A tyrosine on one of the target's loops stood out at this site, which also took in neighbouring loops and a stretch of strands bearing isoleucines and a glutamate. The target was a TNase-like domain-containing protein from Actinomycetota, possibly a single domain of it, and the binder was a nanobody. All structures and binding effects described here were inferred by computation, not observed.

Target sequence: MSRPYRRNSHKTVQRLFLLVLVVGGASFSGWWLGEQSSTSTQKWRVTAVIDGDTIEVVRRSQHDIVRLLGVDTPETHHPTKPVGCFGPEASAFSTHYLLGQSVDLEDDVEHRDIYGRRLAYVFLGGRLFNDVLLRHGLARLLVIAPNRAHGRDFLDSELLARHQKRGLWAKCGDE

Starting nanobody: EVQLVESGGGLVQAGGSLRLSCVASGIGANLDYMAWYRQPPGNERDWVATIGLSGTNYADSVKGRFTVSRDNAKNTLYLQMNSLEPEDTATYYCWDLRTRIWGQGTLVTVSS

Numbering runs sequentially along each chain, not by an antibody scheme. In the starting model, the binder's framework residues Tyr37, Trp47 and Trp102 joined Trp95 of CDR3 around that tyrosine, target Tyr115. CDR2 and Tyr33 of CDR1 hydrogen-bonded to target Glu56 on the strands, while CDR3 reached target His77, Pro79 and Arg117. Each trial was compared with its parent, the best design up to that point.

The first trial changed binder glycine 55 to threonine, and the calculation disfavored it. This CDR2 glycine had only grazed target Glu56 and His63, and with threonine the nanobody could not be placed reliably. A branched side chain may have been too bulky so close to the strands.

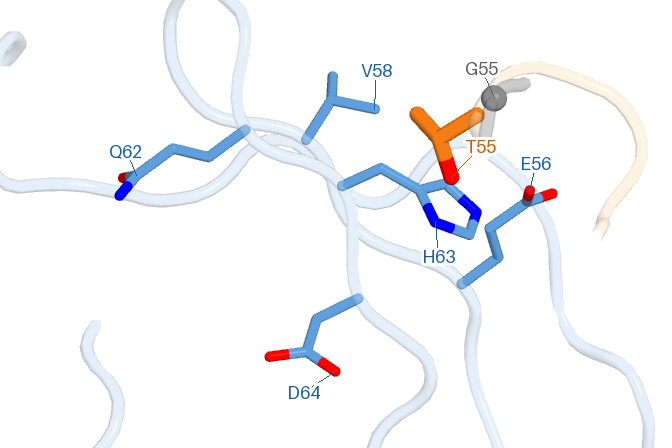
Binder glycine 55 to threonine, overlaid on the parent's pose near target Glu56, His63 and Asp64, with the old residue in gray, the new in orange and the target's residues in blue. These views use one predicted model apiece and draw its polar contacts as dashes; a bond that most other predictions lack is treated as absent in the text.

The second trial combined binder asparagine 57 to valine with arginine 100 to histidine, and was favored. In CDR2, Asn57 had hydrogen-bonded to the backbone of target His63, whereas valine only brushed His63, Asp64 and Arg112. In CDR3, Arg100 had held its positive charge near target Arg117, whereas the mostly neutral histidine lay at the edge of target Glu75. Binder Trp47 also gained contact with target Arg112, and binder Leu97 left target Ile65. Relief of charge repulsion was a plausible cause, though neither mutation was tested alone. Both were carried forward.

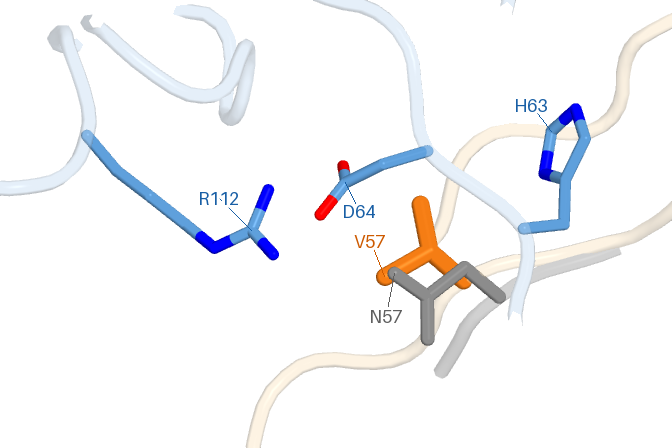
Binder asparagine 57 to valine, with target His63, Asp64 and Arg112.

Changing the binder's new histidine 100 to serine was strongly disfavored. The histidine had made only marginal contact with target Glu75, yet the serine variant had no dependable binding mode. That contact did not explain so large an effect, but avoiding a positive charge was apparently not all this position required.

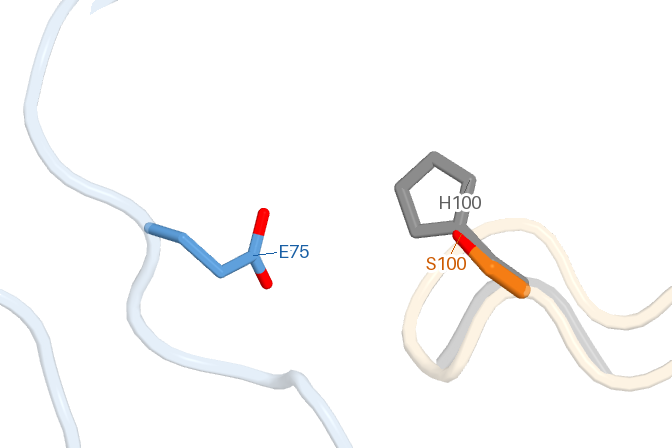
Binder histidine 100 to serine, overlaid on the parent's pose beside target Glu75.

The fourth trial, binder glycine 52 to leucine, was heavily disfavored by the calculation. Gly52 of CDR2 had sat just within reach of target Glu56 and His63, and the variant gave no trustworthy complex. There was probably little room for a large side chain where the loop approached the strands.

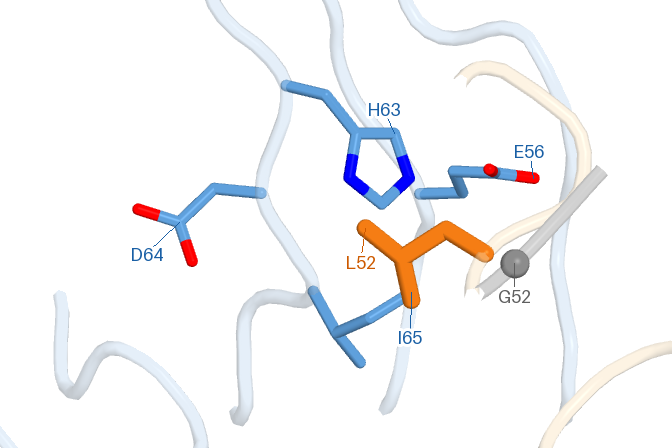
Binder glycine 52 to leucine, superposed on the parent's pose by target Glu56, His63, Asp64 and Ile65.

Binder threonine 50 to leucine, also in CDR2, was neither favored nor disfavored. Threonine had skimmed target Ile65 and Tyr115, while leucine settled against Ile65 and Arg117, and binder Val57 closed on target His63 and Asp64. Binder Tyr33, however, lost its packing against target Glu56 and Ile65. One set of contacts seemed to have been traded for another, and the parent was kept.

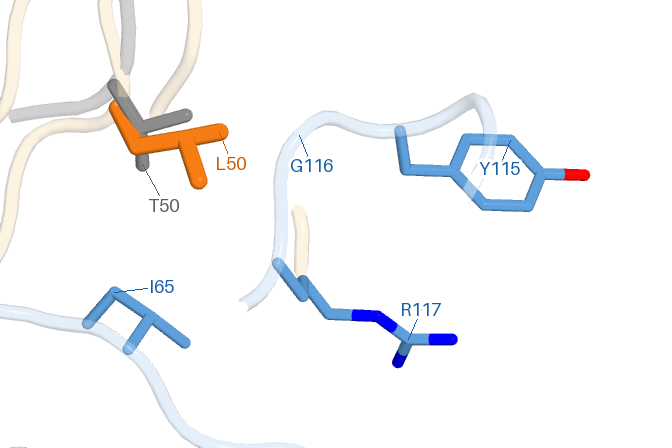
Binder threonine 50 to leucine, among target Ile65, Tyr115, Gly116 and Arg117.

The sixth trial took binder glycine 55 to alanine, which the calculation strongly favored. In this parent, the glycine backbone had hydrogen-bonded to target His63. Alanine made its backbone bond to target Glu56 instead and rested against that residue, and the nanobody shifted. Binder Tyr33 left Glu56 to hydrogen-bond with target Arg117. In the framework, Tyr37 moved its bond from the backbone of target Tyr115 to that of Ile114, and Trp47 took up a bond to the Tyr115 backbone.

A methyl group restricts the backbone and adds a little packing surface, and here it may have done so without the crowding suspected for threonine. Its effects reached across the interface, and this variant became the parent.

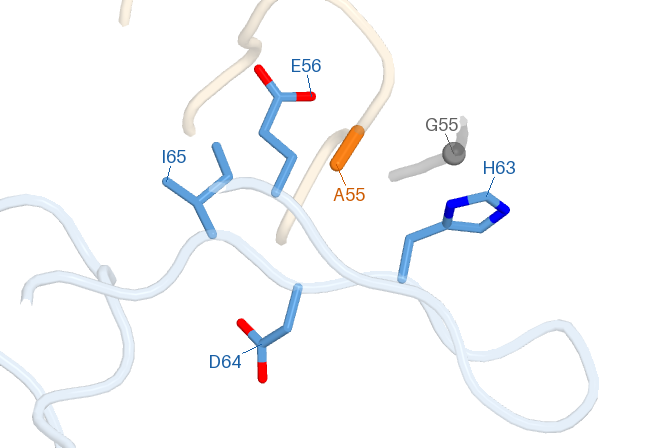
Binder glycine 55 to alanine, with target Glu56, His63, Asp64 and Ile65.

Binder tyrosine 33 to leucine, together with leucine 53 to alanine, was disfavored. Tyr33 had lain against target Ile50 and Ile65 while bonding to Arg117, and leucine kept only the Ile65 contact. In CDR2, Ala53 retained the backbone bond to target Glu56 but no longer reached Ala48, and neighbouring Ser54 lost its bond to target Thr47. New packing of binder Val2, Tyr37 and Leu97 against target Pro79, Tyr115 and Arg117, respectively, apparently did not make up for the loosened hold on the strands.

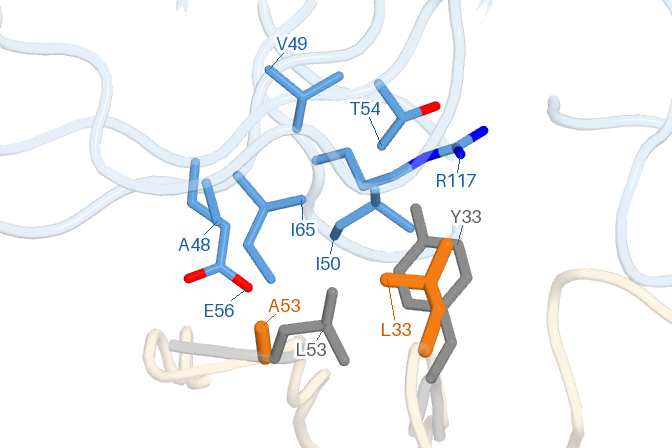
Binder tyrosine 33 to leucine and leucine 53 to alanine, facing target Ala48, Ile50, Glu56, Ile65 and Arg117.

The eighth trial paired binder glycine 28 to serine with leucine 53 to glutamate, and was strongly disfavored. Gly28 in CDR1 had scarcely met target Pro79, while Leu53 had covered target Ala48 and bonded through its backbone to Glu56. The variant's placement was uncertain. Repulsion between the new carboxylate and target Glu56 was a reasonable suspect, but the serine could not be cleared.

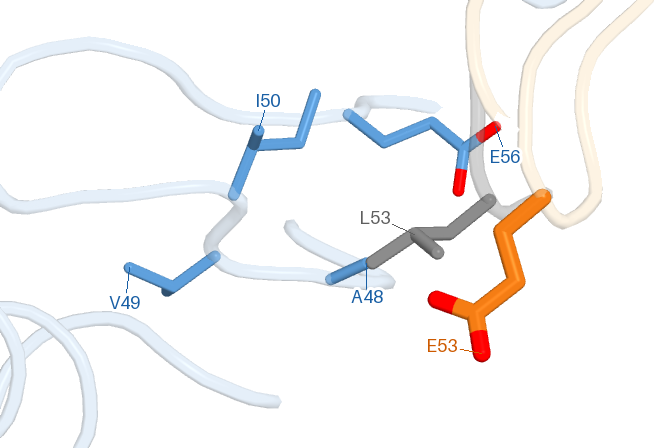
Binder leucine 53 to glutamate, near target Ala48, Val49, Ile50 and Glu56.

Next came binder glycine 28 to asparagine with serine 54 to glycine, a pair the calculation disfavored by a wide margin. No reliable complex emerged. Ser54 had used its hydroxyl to bond with target Thr47 and Glu56, and its backbone to bond with Glu56 as well. Glycine lacks that hydroxyl and makes a loop more flexible, which could account for the result, although the change near target Pro79 might have contributed.

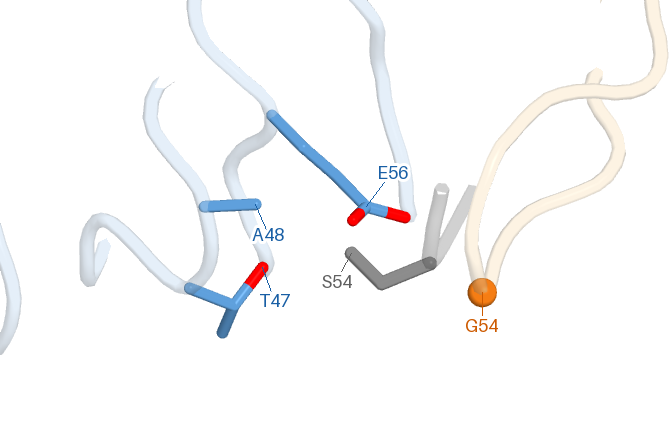
Binder serine 54 to glycine, with target Thr47, Ala48 and Glu56.

In the tenth trial, binder tyrosine 33 to aspartate was strongly disfavored. The ring had spanned target Ile50 and Ile65, with its hydroxyl reaching Arg117, and the variant could not be positioned with any certainty. Aspartate might look like a partner for that arginine, but it was probably too short and would have put a charge against hydrophobic side chains.

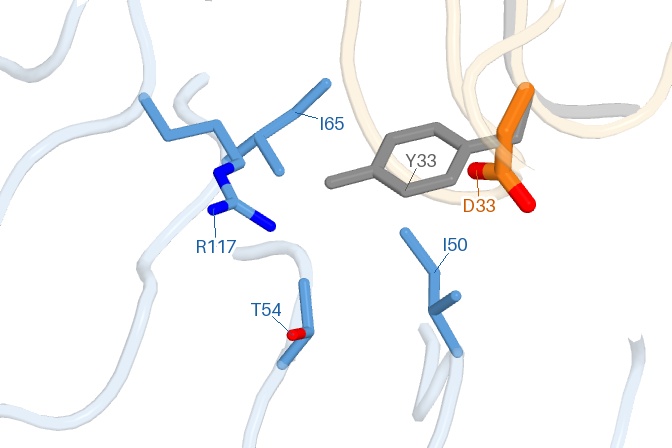
Binder tyrosine 33 to aspartate, overlaid on the parent's pose with target Ile50, Thr54, Ile65 and Arg117.

Binder tyrosine 33 to lysine, combined with alanine 55 to glycine, was heavily disfavored. The pair removed both the ring lying on the target's isoleucines and the methyl beside target Glu56, and left no credible arrangement of the complex. Lysine may also have been repelled by target Arg117, though the trial could not divide the blame between the mutations.

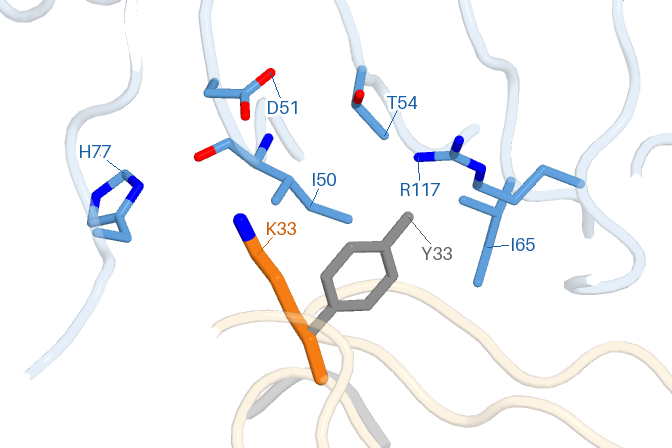
Binder tyrosine 33 to lysine, superposed on the parent's pose near target Ile50, Asp51, Ile65 and Arg117.

The twelfth trial changed binder isoleucine 51 to leucine and was disfavored. Either side chain at this CDR2 position made only glancing contact with target Ile65. Elsewhere, binder Val2 gained packing against target Pro79, and binder Ser54 lost its bond to target Thr47. The effect was presumably indirect, with the altered shape changing how the loop was supported.

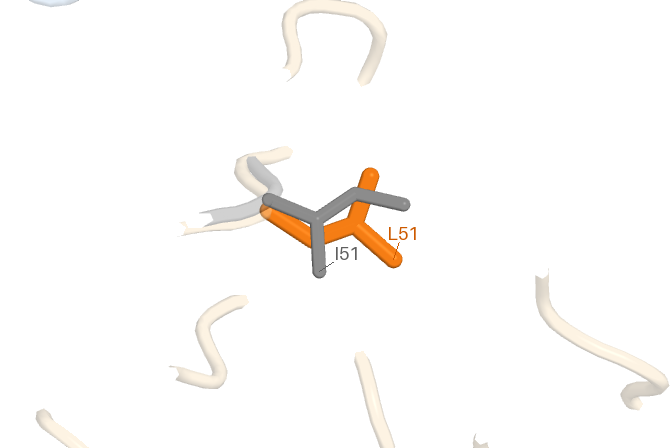
Binder isoleucine 51 to leucine, with no target residue near enough to be drawn.

Binder glycine 28 to isoleucine left the calculation essentially indifferent. The faint contact with target Pro79 gave way to no consistent contact at all, while binder Arg98 gained a hydrogen bond to target His77. The parent was retained. Tolerance of so large a residue suggested, without proving it, that the earlier pairs involving position 28 had suffered mainly from their CDR2 mutations.

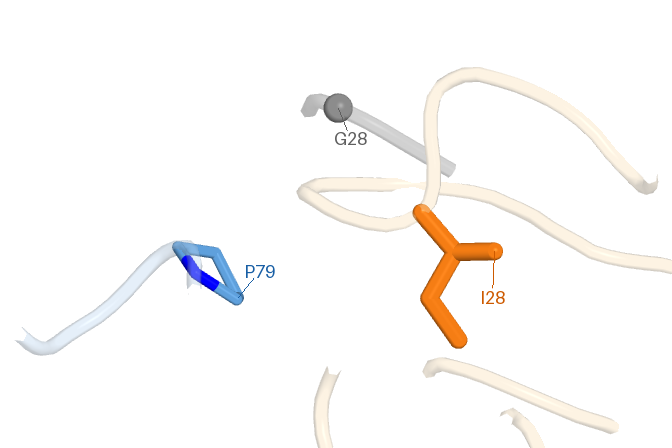
Binder glycine 28 to isoleucine, shown with target Pro79.

The fourteenth trial, binder arginine 98 to leucine, was strongly disfavored. This CDR3 arginine had leaned against target His77, and without it the binding mode was poorly defined. A flat guanidinium group on a long chain can stack with a histidine ring or donate a hydrogen bond to it, and leucine probably offered no equivalent.

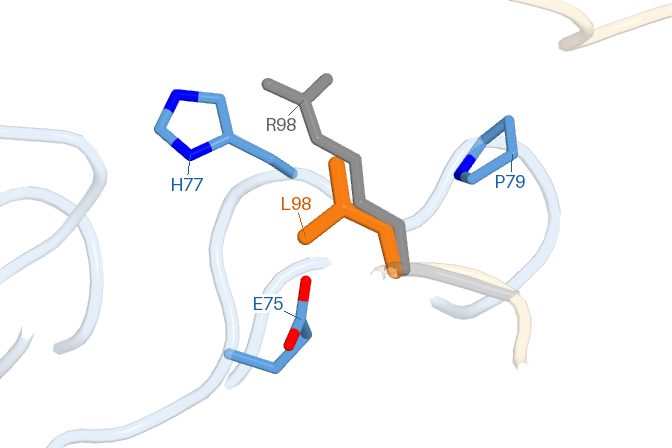
Binder arginine 98 to leucine, overlaid on the parent's pose by target Glu75, His77 and Pro79.

Binder tyrosine 33 to leucine with leucine 53 to lysine came out about level with the parent. Leu33 packed only against target Ile50. Lys53 preserved the contacts with target Ala48 and Glu56, extended to Ile50 and hydrogen-bonded to the backbone of Val49. Binder Val2 and Tyr37 gained packing against target Pro79 and Tyr115, while Ser54 again lost target Thr47. Since the same Leu33 had been disfavored alongside Ala53, the lysine's long chain and terminal amine appeared to suit this strand better than a methyl. Neither mutation was kept.

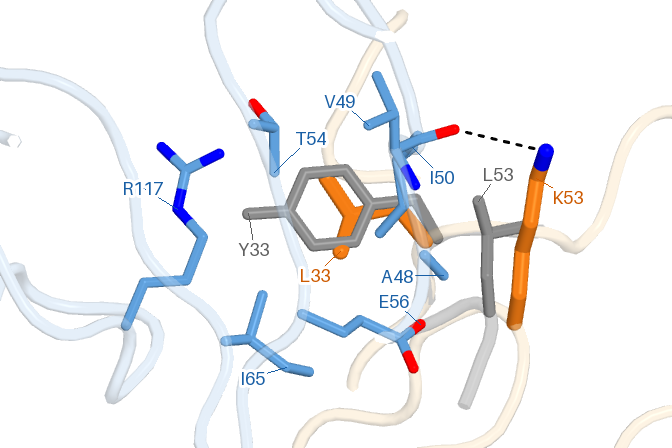
Binder leucine 53 to lysine and tyrosine 33 to leucine, with the parent laid onto the new pose near target Ala48, Val49, Ile50 and Glu56.

The sixteenth trial changed binder threonine 99 to lysine, and the calculation favored it. This CDR3 threonine had rested against target His78 and Pro79, whereas lysine kept only Pro79 and showed no new salt bridge. The contacts did not explain the gain. Lys99 was carried into the parent.

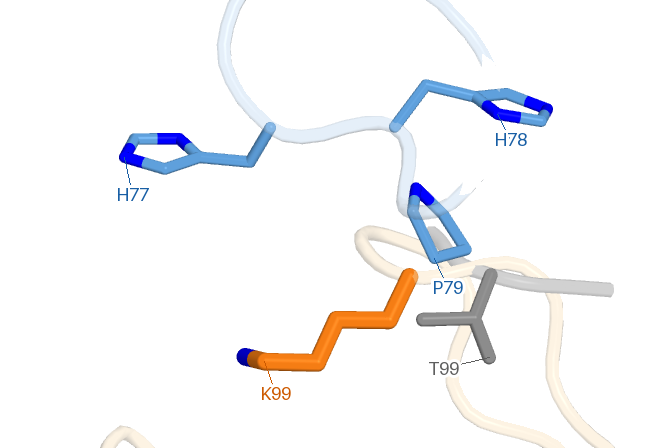
Binder threonine 99 to lysine, beside target His77, His78 and Pro79.

Binder alanine 55 to glycine, together with lysine 99 to arginine, was strongly disfavored. Gly55 returned its backbone bond to target His63, and Arg99 only skirted target His77, His78 and Pro79, where lysine had packed against the proline. Binder Tyr33 swung from target Arg117 back to Glu56, binder Tyr37 returned to target Tyr115, and binder Leu53 and Val57 came away from target Ala48 and Asp64. This looked like a reversal of the shift that Ala55 had brought, which pointed to the glycine, although the arginine was not tested separately.

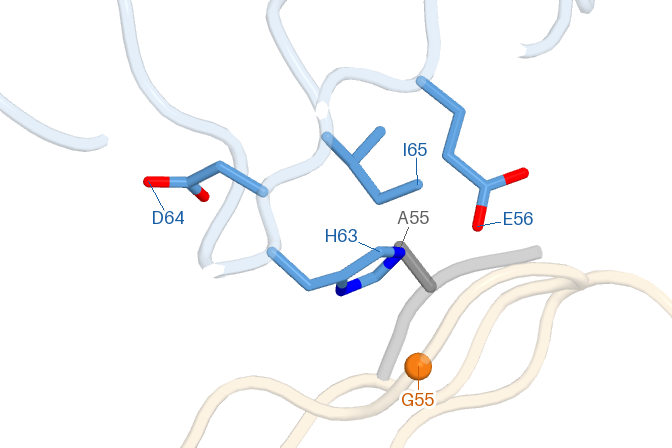
Binder alanine 55 to glycine, with target Glu56, His63, Asp64 and Ile65.

The best design overall was that of the sixteenth trial, carrying glycine 55 to alanine, asparagine 57 to valine, threonine 99 to lysine and arginine 100 to histidine. The calculation strongly favored it over the starting nanobody, and its interface was predicted with confidence.

Final nanobody: EVQLVESGGGLVQAGGSLRLSCVASGIGANLDYMAWYRQPPGNERDWVATIGLSATVYADSVKGRFTVSRDNAKNTLYLQMNSLEPEDTATYYCWDLRKHIWGQGTLVTVSS

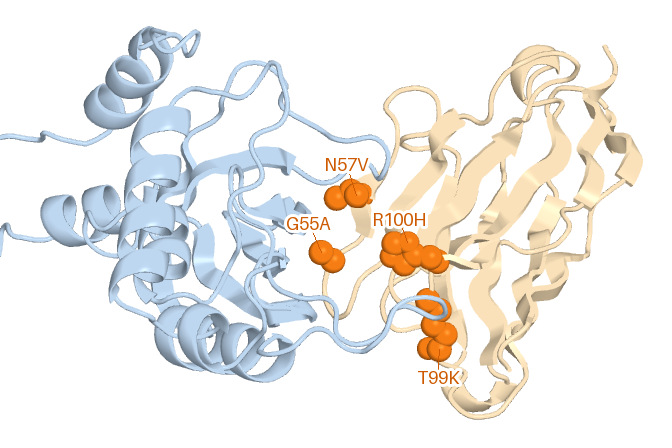
The whole final complex, with the target in pale blue, the binder in pale orange and the side chains that differ from the start as orange spheres.

Along the target's strands, the predictions favored a closely fitted CDR2, with the backbone of binder positions 53 to 55 bonding to target Glu56. That meant keeping Ile51 and Gly52, a side chain at 53 long enough to reach target Ala48, and the Ser54 hydroxyl for target Thr47 and Glu56. Alanine was preferred at 55, and Val57 lay against target Asp64. At binder position 33, tyrosine both covered target Ile50 and Ile65 and bonded to Arg117, and leucine kept level only when accompanied by Lys53.

On the target's loops, the favored design set binder Arg98, Lys99 and His100 against target His77, Pro79 and His78, respectively. Binder Trp47, Trp95 and Leu97 enclosed target Tyr115, while Tyr37, Trp47 and Thr50 bonded to that loop's backbone, though of these only Thr50 was ever varied. The predictions argued against bulk at binder position 52, glycine or threonine at 55, aspartate at 33, leucine at 98 and serine at 100. Less certainly, because the evidence came from paired mutations, they also argued against lysine at 33, an acid at 53, glycine at 54 and a positive charge at 100 beside target Arg117.